# Covering the Lys56–Tyr64 edge of a PepSY domain: design problems on an antibody Fv

The binder covers one edge of its target, where strands carrying basic side chains meet a loop that exposes an aromatic ring. The target is a PepSY domain-containing protein from the TACK group of archaea, and the binder is an antibody Fv. H: marks its heavy chain and L: its light chain; a residue without a prefix belongs to the target. Numbering runs sequentially along each chain.

Target sequence: MIEAAVSSWEDAKKLILRETERRLDGRVEDYWVDSIRLEQHKDGDIWIVRLKTILKKGFSKEGYLISAKIDSVSGEVKEFEAKPAR

Starting Fv: VH: QVQLVQSGGEVKKPGASVKVSCKASGYTSTDSFVSWVRQAPGQGLEWMGWIDVDDGYPKYAQKVQGRVSMTIDTHTSTANMELRSLRSDDTAVYYCAKGDYYDSSSPDDNNEFVWGQGTTVTVSS VL: DVVMTQSPLSLPVTLGQPASISCRSSQSLVLSDGNSALSWFQQRPGQSPRRLIYKASNRDSGVPDRFSGSGSGTDFTLKISRVEAEDVGVYYCMQLLHNSFTFGGGTKVEIK

Arg27, Lys56 and Lys61 make the covered surface largely positive, with Glu29 and Glu62 as acidic exceptions. Phe59 offers a greasy ring beside Gly58 and Ser60, and Gly63, Tyr64 and Pro84 lie toward the light chain.

All structures and outcomes here are a prediction model's expectations, not measurements, and real binding may differ. Each mutant carries three changes, so its result belongs to the set. It is compared with the reference, the best design so far, and replaces it only if predicted to bind better.

## H:Asp31Gln + L:Leu31Asn + L:Leu96Glu

Problem: In the starting design, H:Asp31 forms salt bridges with Lys56 and Lys61 and packs against Lys61, though it sits near the like-charged Glu29. L:Leu31 just reaches Ser60 and Glu62. L:Leu96 packs on Phe59 and pairs with it backbone to backbone. What happens when all three become polar or charged as listed?

Solution: Predicted binding is weaker, and the starting design remains the reference. The mutant's interface is not modelled confidently enough to read new contacts. One likely factor is that neutral Gln cannot replace the salt bridges of H:Asp31.

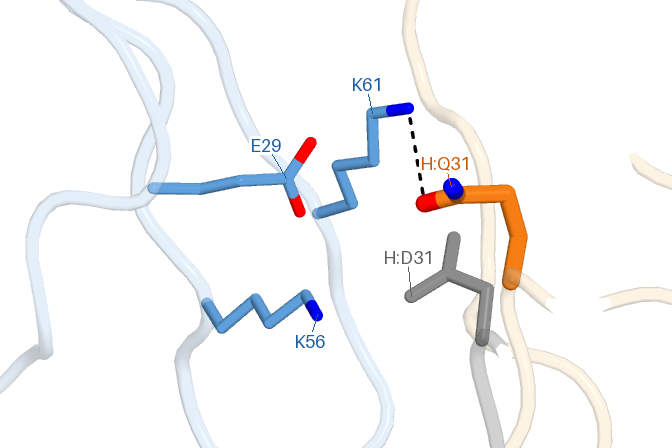
Close-up of H:Asp31Gln near Glu29, Lys56 and Lys61, with the old side chain gray, the new one orange and target residues blue. In every panel, a dashed line is a polar contact in that particular model; some don't hold up in repeat predictions, and the text doesn't count them.

## H:Ser104Pro + L:Ser32Thr + L:Leu97Lys

Problem: H:Ser104 hydrogen-bonds to the backbone of Lys61 through both its own backbone and its side chain. L:Ser32 packs on Pro84, and its backbone hydrogen-bonds to Arg86. L:Leu97 makes slight contact with Lys57, Gly58 and Glu62. Do these three changes help?

Solution: The mutant is expected to bind better, and it becomes the reference. H:Pro104 keeps only a light touch on Lys61, L:Thr32 now packs on Glu62, and L:Lys97 grazes Lys57, Gly58 and Phe59. H:Asp103 gains packing on Lys61 while H:Tyr101 loses it. With hydrogen bonds given up, these contacts do not explain the gain.

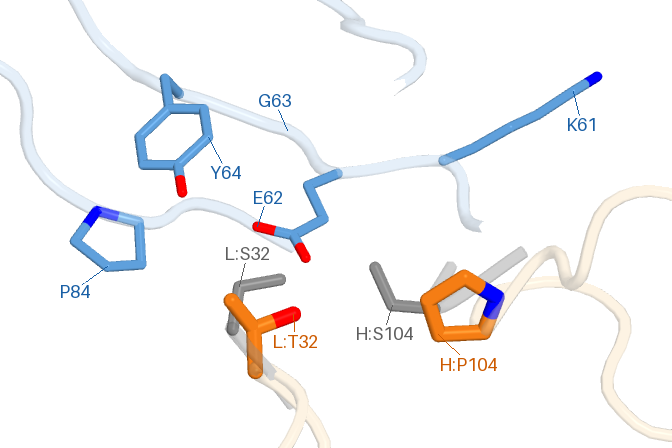
Close-up of L:Ser32Thr and H:Ser104Pro with Lys61, Glu62, Gly63, Tyr64 and Pro84.

## H:Tyr102Leu + L:Leu96Gly + L:Phe101Glu

Problem: H:Tyr102 pairs through its backbone with Phe59 and Lys61 and packs on Ser60. L:Leu96 and L:Phe101 both pack on Phe59. This mutant removes two aromatic rings and a leucine side chain. Is that affordable?

Solution: Yes, by a wide margin: predicted binding is much stronger, and all three changes carry forward. H:Leu102 keeps every contact of the tyrosine. L:Gly96 pairs backbone to backbone with Phe59 and adds a backbone hydrogen bond to Ser60, while L:Glu101 has no lasting contact. H:Trp50 now packs on Gly58, and H:Tyr101 on Ser60 and Lys61. Glycine's small size may let the light chain settle closer.

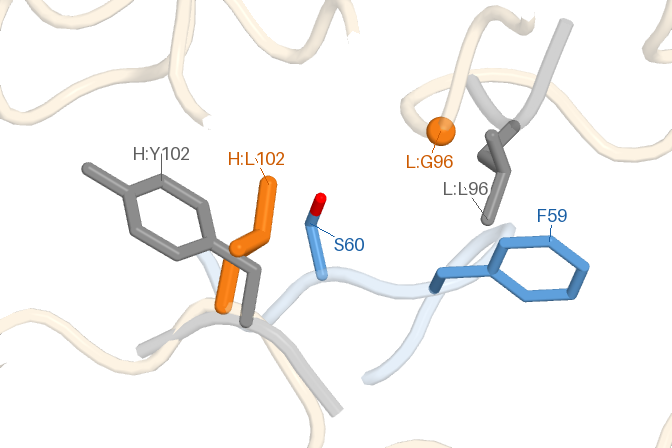
Close-up of H:Tyr102Leu and L:Leu96Gly with Phe59 and Ser60.

## H:Asp103Glu + L:Gly96Thr + L:His98Leu

Problem: H:Asp103 packs on Lys61 and forms a salt bridge with it. L:Gly96 holds Phe59 and Ser60 through its backbone, and L:His98 brushes Lys57 and Gly58. Can a longer acid, a small branched residue and a greasy one take over?

Solution: The set is expected to hurt badly, so the reference stands. H:Glu103 preserves both contacts with Lys61. L:Thr96 still pairs with Phe59 and packs on it, but the bond to Ser60 is gone; L:Leu98 grazes only Gly58. L:Glu101 gains packing on Phe59, yet H:Trp50 leaves Gly58, L:Thr32 leaves Gly63 and L:Thr102 leaves Phe59. Added bulk at L:96 is a plausible cause.

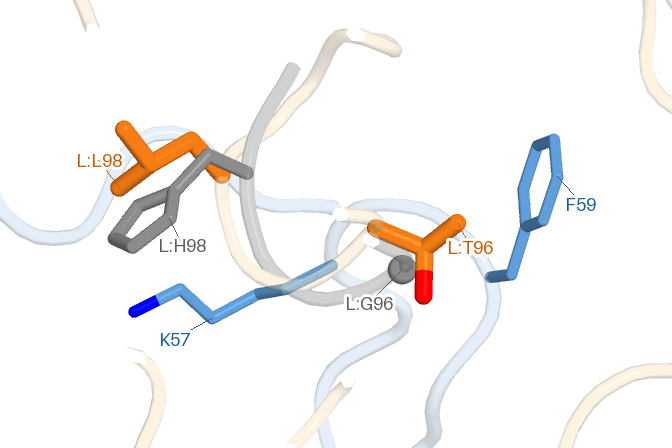
Close-up of L:Gly96Thr and L:His98Leu with Lys57 and Phe59.

## H:Phe33Ile + H:Asp103Ser + L:Asp33Tyr

Problem: H:Phe33 packs on Phe59, H:Asp103 holds Lys61 by charge and packing, and L:Asp33 lightly touches Arg86. What follows from losing one ring and two acids?

Solution: Predicted binding is far weaker, and nothing is carried forward. The model gives no dependable placement, so new contacts cannot be described. Serine has no charge to offer Lys61, which probably contributes.

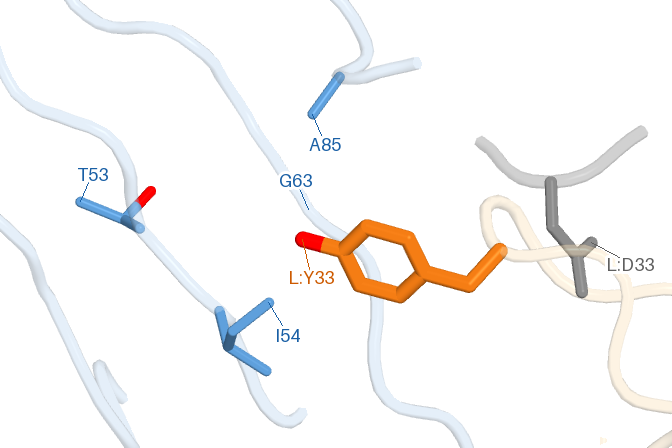
Close-up of L:Asp33Tyr with Thr53, Ile54, Gly63 and Ala85.

## L:Lys97His + L:Asn99Gln + L:Thr102Tyr

Problem: L:Lys97 skims Lys57, Gly58, Ser60 and Glu62. L:Asn99 packs on Asp25 and hydrogen-bonds through its side chain to Asp25 and to the backbone of Asp25 and Gly58. L:Thr102 packs on Phe59. Do larger or longer relatives serve as well?

Solution: They are expected to hurt, and severely; the reference is unchanged. L:His97 gains a hydrogen bond to Glu62 and L:Tyr102 still packs on Phe59, but L:Gln99 retains only its bond to the backbone of Asp25. Packing of H:Trp50 on Gly58 and of L:Thr32 on Gly63 disappears, as does the backbone bond from L:Gly96 to Ser60. The extra length of Gln may suit this site poorly.

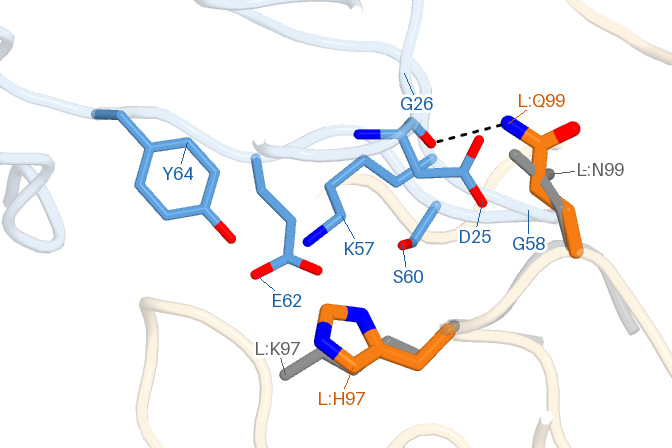
Close-up of L:Asn99Gln and L:Lys97His with Asp25, Gly26, Lys57, Gly58, Ser60, Glu62 and Tyr64.

## H:Phe33Tyr + L:Gln95Phe + L:Gly96Val

Problem: H:Phe33 packs on Phe59, L:Gln95 only skims that ring, and L:Gly96 holds Phe59 and Ser60 through its backbone. Does more aromatic and greasy surface around Phe59 pay off?

Solution: No; predicted binding is much weaker, and the mutant is dropped. Its pose is too uncertain to list contacts. Valine again puts bulk where glycine sat, a possible reason, though the other two changes may matter as much.

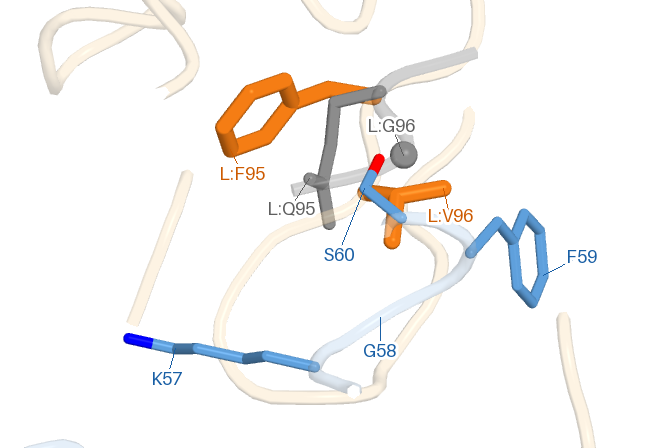
L:Gly96Val and L:Gln95Phe, laid onto the earlier design's pose, with Lys57, Gly58, Phe59 and Ser60.

## H:Phe33Ala + L:Thr32Phe + L:Lys97Ser

Problem: H:Phe33 packs on Phe59. L:Thr32 packs on Glu62, Gly63, Tyr64 and Pro84; its backbone hydrogen-bonds to Glu62, and its side chain to the backbone of Gly63. L:Lys97 has only passing contacts. What if the heavy chain loses a ring and the light chain gains one?

Solution: The trade is expected to hurt greatly, and the reference holds. No trustworthy interface emerges for the mutant. Alanine is probably too small to cover Phe59 as phenylalanine does.

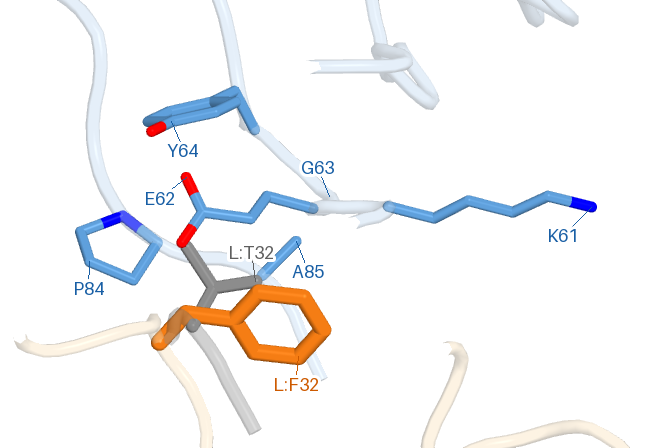
Close-up of L:Thr32Phe with Lys61, Glu62, Gly63, Tyr64, Pro84 and Ala85.

## H:Leu102Trp + L:Val30Arg + L:Thr102Val

Problem: H:Leu102 pairs through its backbone with Phe59 and Lys61 and packs on Ser60. L:Val30 scarcely meets Glu62, and L:Thr102 packs on Phe59. Can a big ring and a positive charge add grip?

Solution: Predicted binding is weaker, so the reference remains. H:Trp102 reproduces the leucine's contacts without adding any, and L:Arg30 still only grazes Glu62 despite its opposite charge. L:Val102 has no lasting contact, and L:Thr32 no longer packs on Gly63. Those two losses may account for part of the drop.

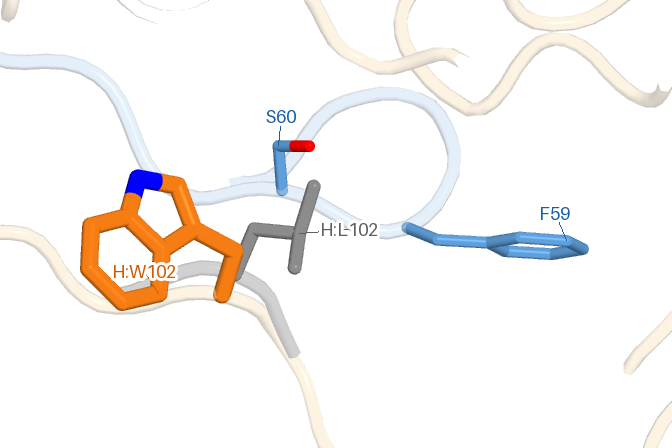
Close-up of H:Leu102Trp with Phe59 and Ser60.

## H:Tyr101Gly + L:Gly96Glu + L:Asn99Tyr

Problem: H:Tyr101 packs across Lys56, Phe59, Ser60 and Lys61. L:Gly96 supplies backbone bonds to Phe59 and Ser60, and L:Asn99 hydrogen-bonds around Asp25 and Gly58. What happens when all three are replaced?

Solution: A large loss of predicted binding follows, and the mutant is set aside. Its contacts cannot be assigned with confidence. Glycine has no side chain to cover the four residues beneath H:Tyr101, a likely contributor.

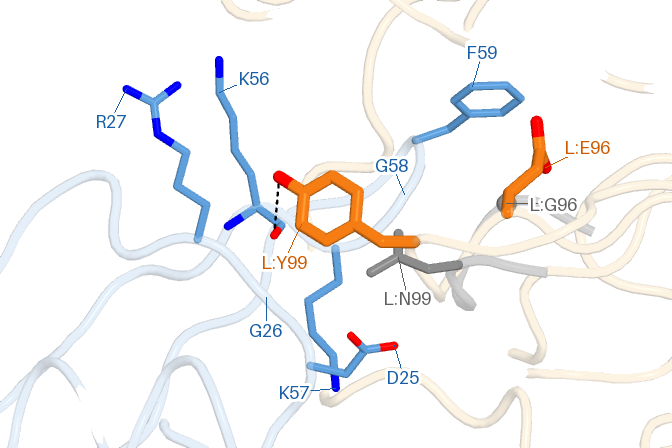
Close-up of L:Gly96Glu and L:Asn99Tyr with Asp25, Gly26, Arg27, Lys56, Lys57, Gly58 and Phe59.

## H:Asp52Tyr + H:Leu102Asp + L:Thr32Phe

Problem: H:Asp52 forms salt bridges with Arg27 and Lys56. H:Leu102 binds mainly through its backbone, and L:Thr32 packs and hydrogen-bonds along Glu62 and Gly63. Can tyrosine replace an acid here, with an acid placed at H:102?

Solution: The combination is expected to hurt strongly, leaving the reference in place. H:Tyr52 packs on Arg27 and Lys56 and hydrogen-bonds to the backbone of Gly58, and H:Asp102 repeats the leucine's contacts. L:Phe32 loses its contacts with Gly63. H:Asp54 and H:Asp55 gain salt bridges with Lys56, the former close to Glu29, but those of H:Asp31 with Lys56 and H:Asp103 with Lys61 vanish. Trading an acid for a neutral ring probably disturbs this charge network.

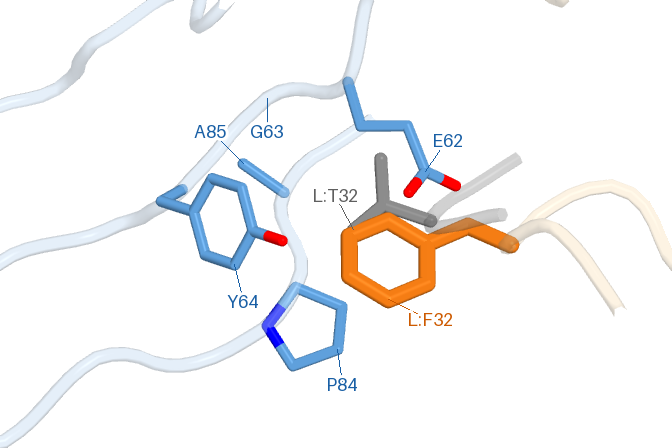
Close-up of L:Thr32Phe with Glu62, Gly63, Tyr64, Pro84 and Ala85.

## H:Asp31Tyr + H:Tyr101Gly + L:Leu31Ile

Problem: H:Asp31 forms salt bridges with Lys56 and Lys61, H:Tyr101 packs over the same lysines, Phe59 and Ser60, and L:Leu31 packs on Ser60 and Glu62. Can a ring at H:31 make up for the one lost at H:101?

Solution: It does not appear to: predicted binding is far weaker, and the reference is kept. The predicted pose is too unsure to interpret. The set removes both a charge and a ring that face the lysines, which may explain much of the loss.

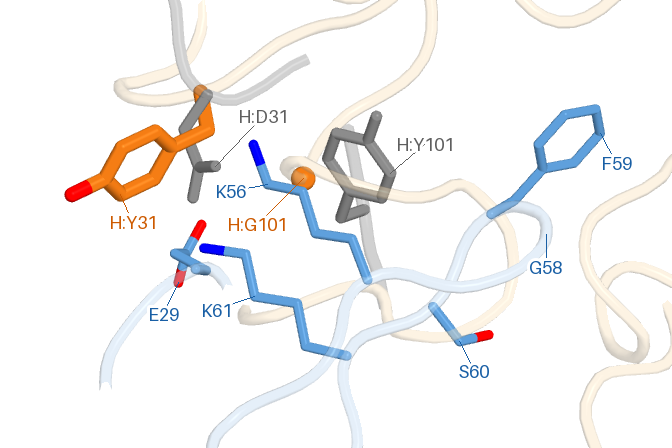
H:Tyr101Gly and H:Asp31Tyr, laid onto the earlier design's pose, with Glu29, Lys56, Gly58, Phe59, Ser60 and Lys61.

## H:Trp50Gln + H:Asp103Asn + L:Gln95Val

Problem: H:Trp50 packs on Gly58 and Phe59, H:Asp103 holds Lys61, and L:Gln95 makes only slight contact with Phe59. How much depends on that ring and that charge?

Solution: The mutant is expected to bind much worse and is not carried forward. No contacts can be stated reliably. Polar Gln is a poor substitute for tryptophan against Phe59, and Asn lacks the charge for Lys61; either could be responsible.

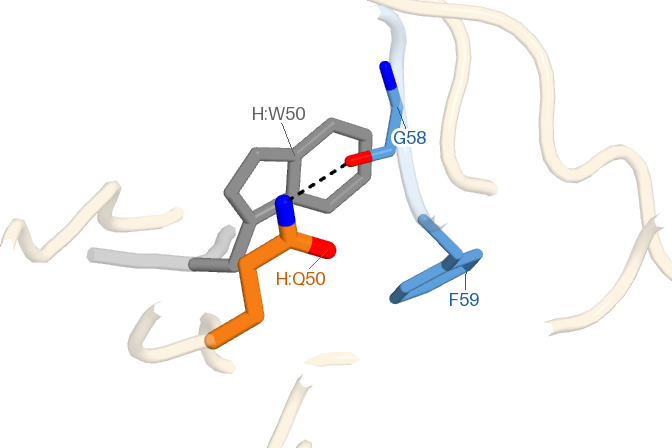
Close-up of H:Trp50Gln with Gly58 and Phe59.

## H:Asp55Asn + H:Asp100Tyr + H:Asp103Gln

Problem: H:Asp55 forms a salt bridge with Arg27, H:Asp103 does so with Lys61, and H:Asp100 barely meets Phe59. What does removing three negative charges do?

Solution: Predicted binding is weaker, and the reference stays. H:Asn55 has no steady contact, H:Tyr100 touches Phe59 as lightly as before, and H:Gln103 packs on Lys61 without a salt bridge. H:Asp31 packs on Lys61 and H:Asp54 reaches Lys56, but H:Asp52 releases Arg27. Lost charge pairing with the basic residues is the likely reason.

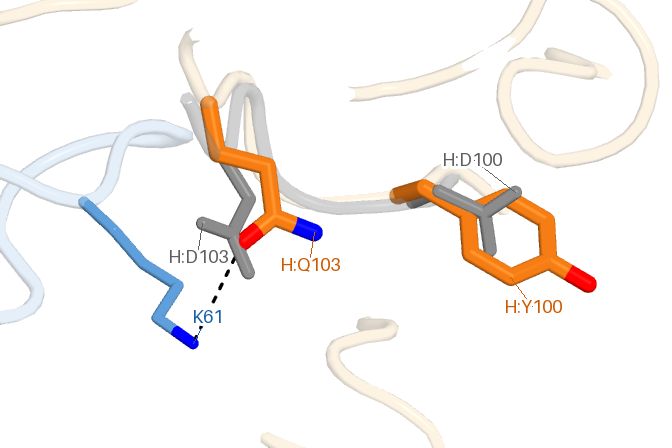
Close-up of H:Asp103Gln and H:Asp100Tyr with Lys61.

## H:Tyr101Met + L:Thr32Lys + L:His98Asp

Problem: H:Tyr101 packs on Lys56, Phe59, Ser60 and Lys61, L:Thr32 lines Glu62 to Tyr64 and Pro84, and L:His98 grazes Lys57 and Gly58. Can a greasy but non-aromatic side chain fill in at H:101 while charges arrive on the light chain?

Solution: Predicted binding falls sharply, and the reference does not change. The interface is not resolved with any certainty. Methionine lacks tyrosine's ring, one possible factor among three.

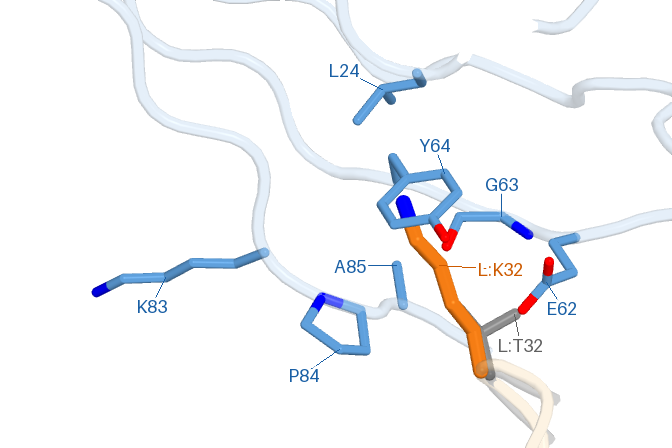
L:Thr32Lys, laid onto the earlier design's pose, with Leu24, Glu62, Gly63, Tyr64, Lys83, Pro84 and Ala85.

## H:Phe33Leu + H:Asp55Leu + H:Tyr101Arg

Problem: H:Phe33 packs on Phe59, H:Asp55 pairs with Arg27, and H:Tyr101 covers Lys56, Phe59, Ser60 and Lys61. Do two leucines and an arginine suit this surface?

Solution: They are expected to hurt badly, and the reference is retained. Again the model offers no firm pose. Arginine brings positive charge toward Lys56 and Lys61, where repulsion is likely.

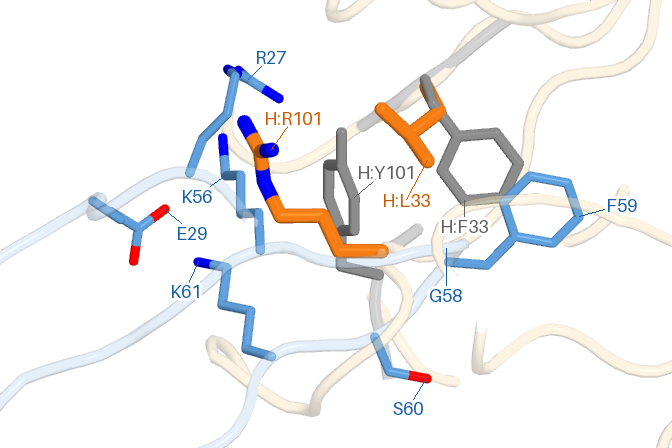
H:Tyr101Arg and H:Phe33Leu, laid onto the earlier design's pose, with Arg27, Glu29, Lys56, Gly58, Phe59, Ser60 and Lys61.

## The best design

The overall best is the mutant that gained H:Tyr102Leu + L:Leu96Gly + L:Phe101Glu on top of H:Ser104Pro + L:Ser32Thr + L:Leu97Lys. Its predicted binding is far stronger than the starting design's, though its modelled interface is only moderately certain.

Best Fv: VH: QVQLVQSGGEVKKPGASVKVSCKASGYTSTDSFVSWVRQAPGQGLEWMGWIDVDDGYPKYAQKVQGRVSMTIDTHTSTANMELRSLRSDDTAVYYCAKGDYLDPSSPDDNNEFVWGQGTTVTVSS VL: DVVMTQSPLSLPVTLGQPASISCRSSQSLVLTDGNSALSWFQQRPGQSPRRLIYKASNRDSGVPDRFSGSGSGTDFTLKISRVEAEDVGVYYCMQGKHNSETFGGGTKVEIK

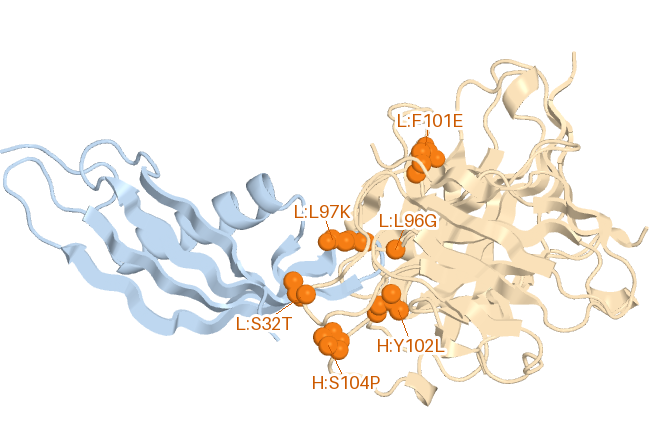
The whole final complex, with the target pale blue, the binder pale orange and the side chains that differ from the start as orange spheres.

## What this target wants from a binder

The predictions favor acids facing the basic patch: Asp at H:31, H:52, H:55 and H:103, paired with Arg27, Lys56 and Lys61. Every set that neutralizes one of them is predicted to bind worse. Glu at H:103 keeps the contacts with Lys61, but its set loses too, so the verdict on that swap is open.

Around Phe59 they favor aromatic side chains at H:33, H:50 and H:101. No replacement tried there belongs to an improved set, including the close relative Tyr at H:33.

On the light chain they favor Gly at L:96, where the backbone does the holding; Thr, Val and Glu there all sit in losing sets. Thr at L:32 and Asn at L:99 also look worth keeping, and larger residues at either are best avoided. H:102 seems to work through its backbone, since Leu, Trp and Asp make the same contacts, though only Leu belongs to an improved set.

Because changes always came in threes, these are leanings rather than proofs. Testing them one at a time would show which truly matter.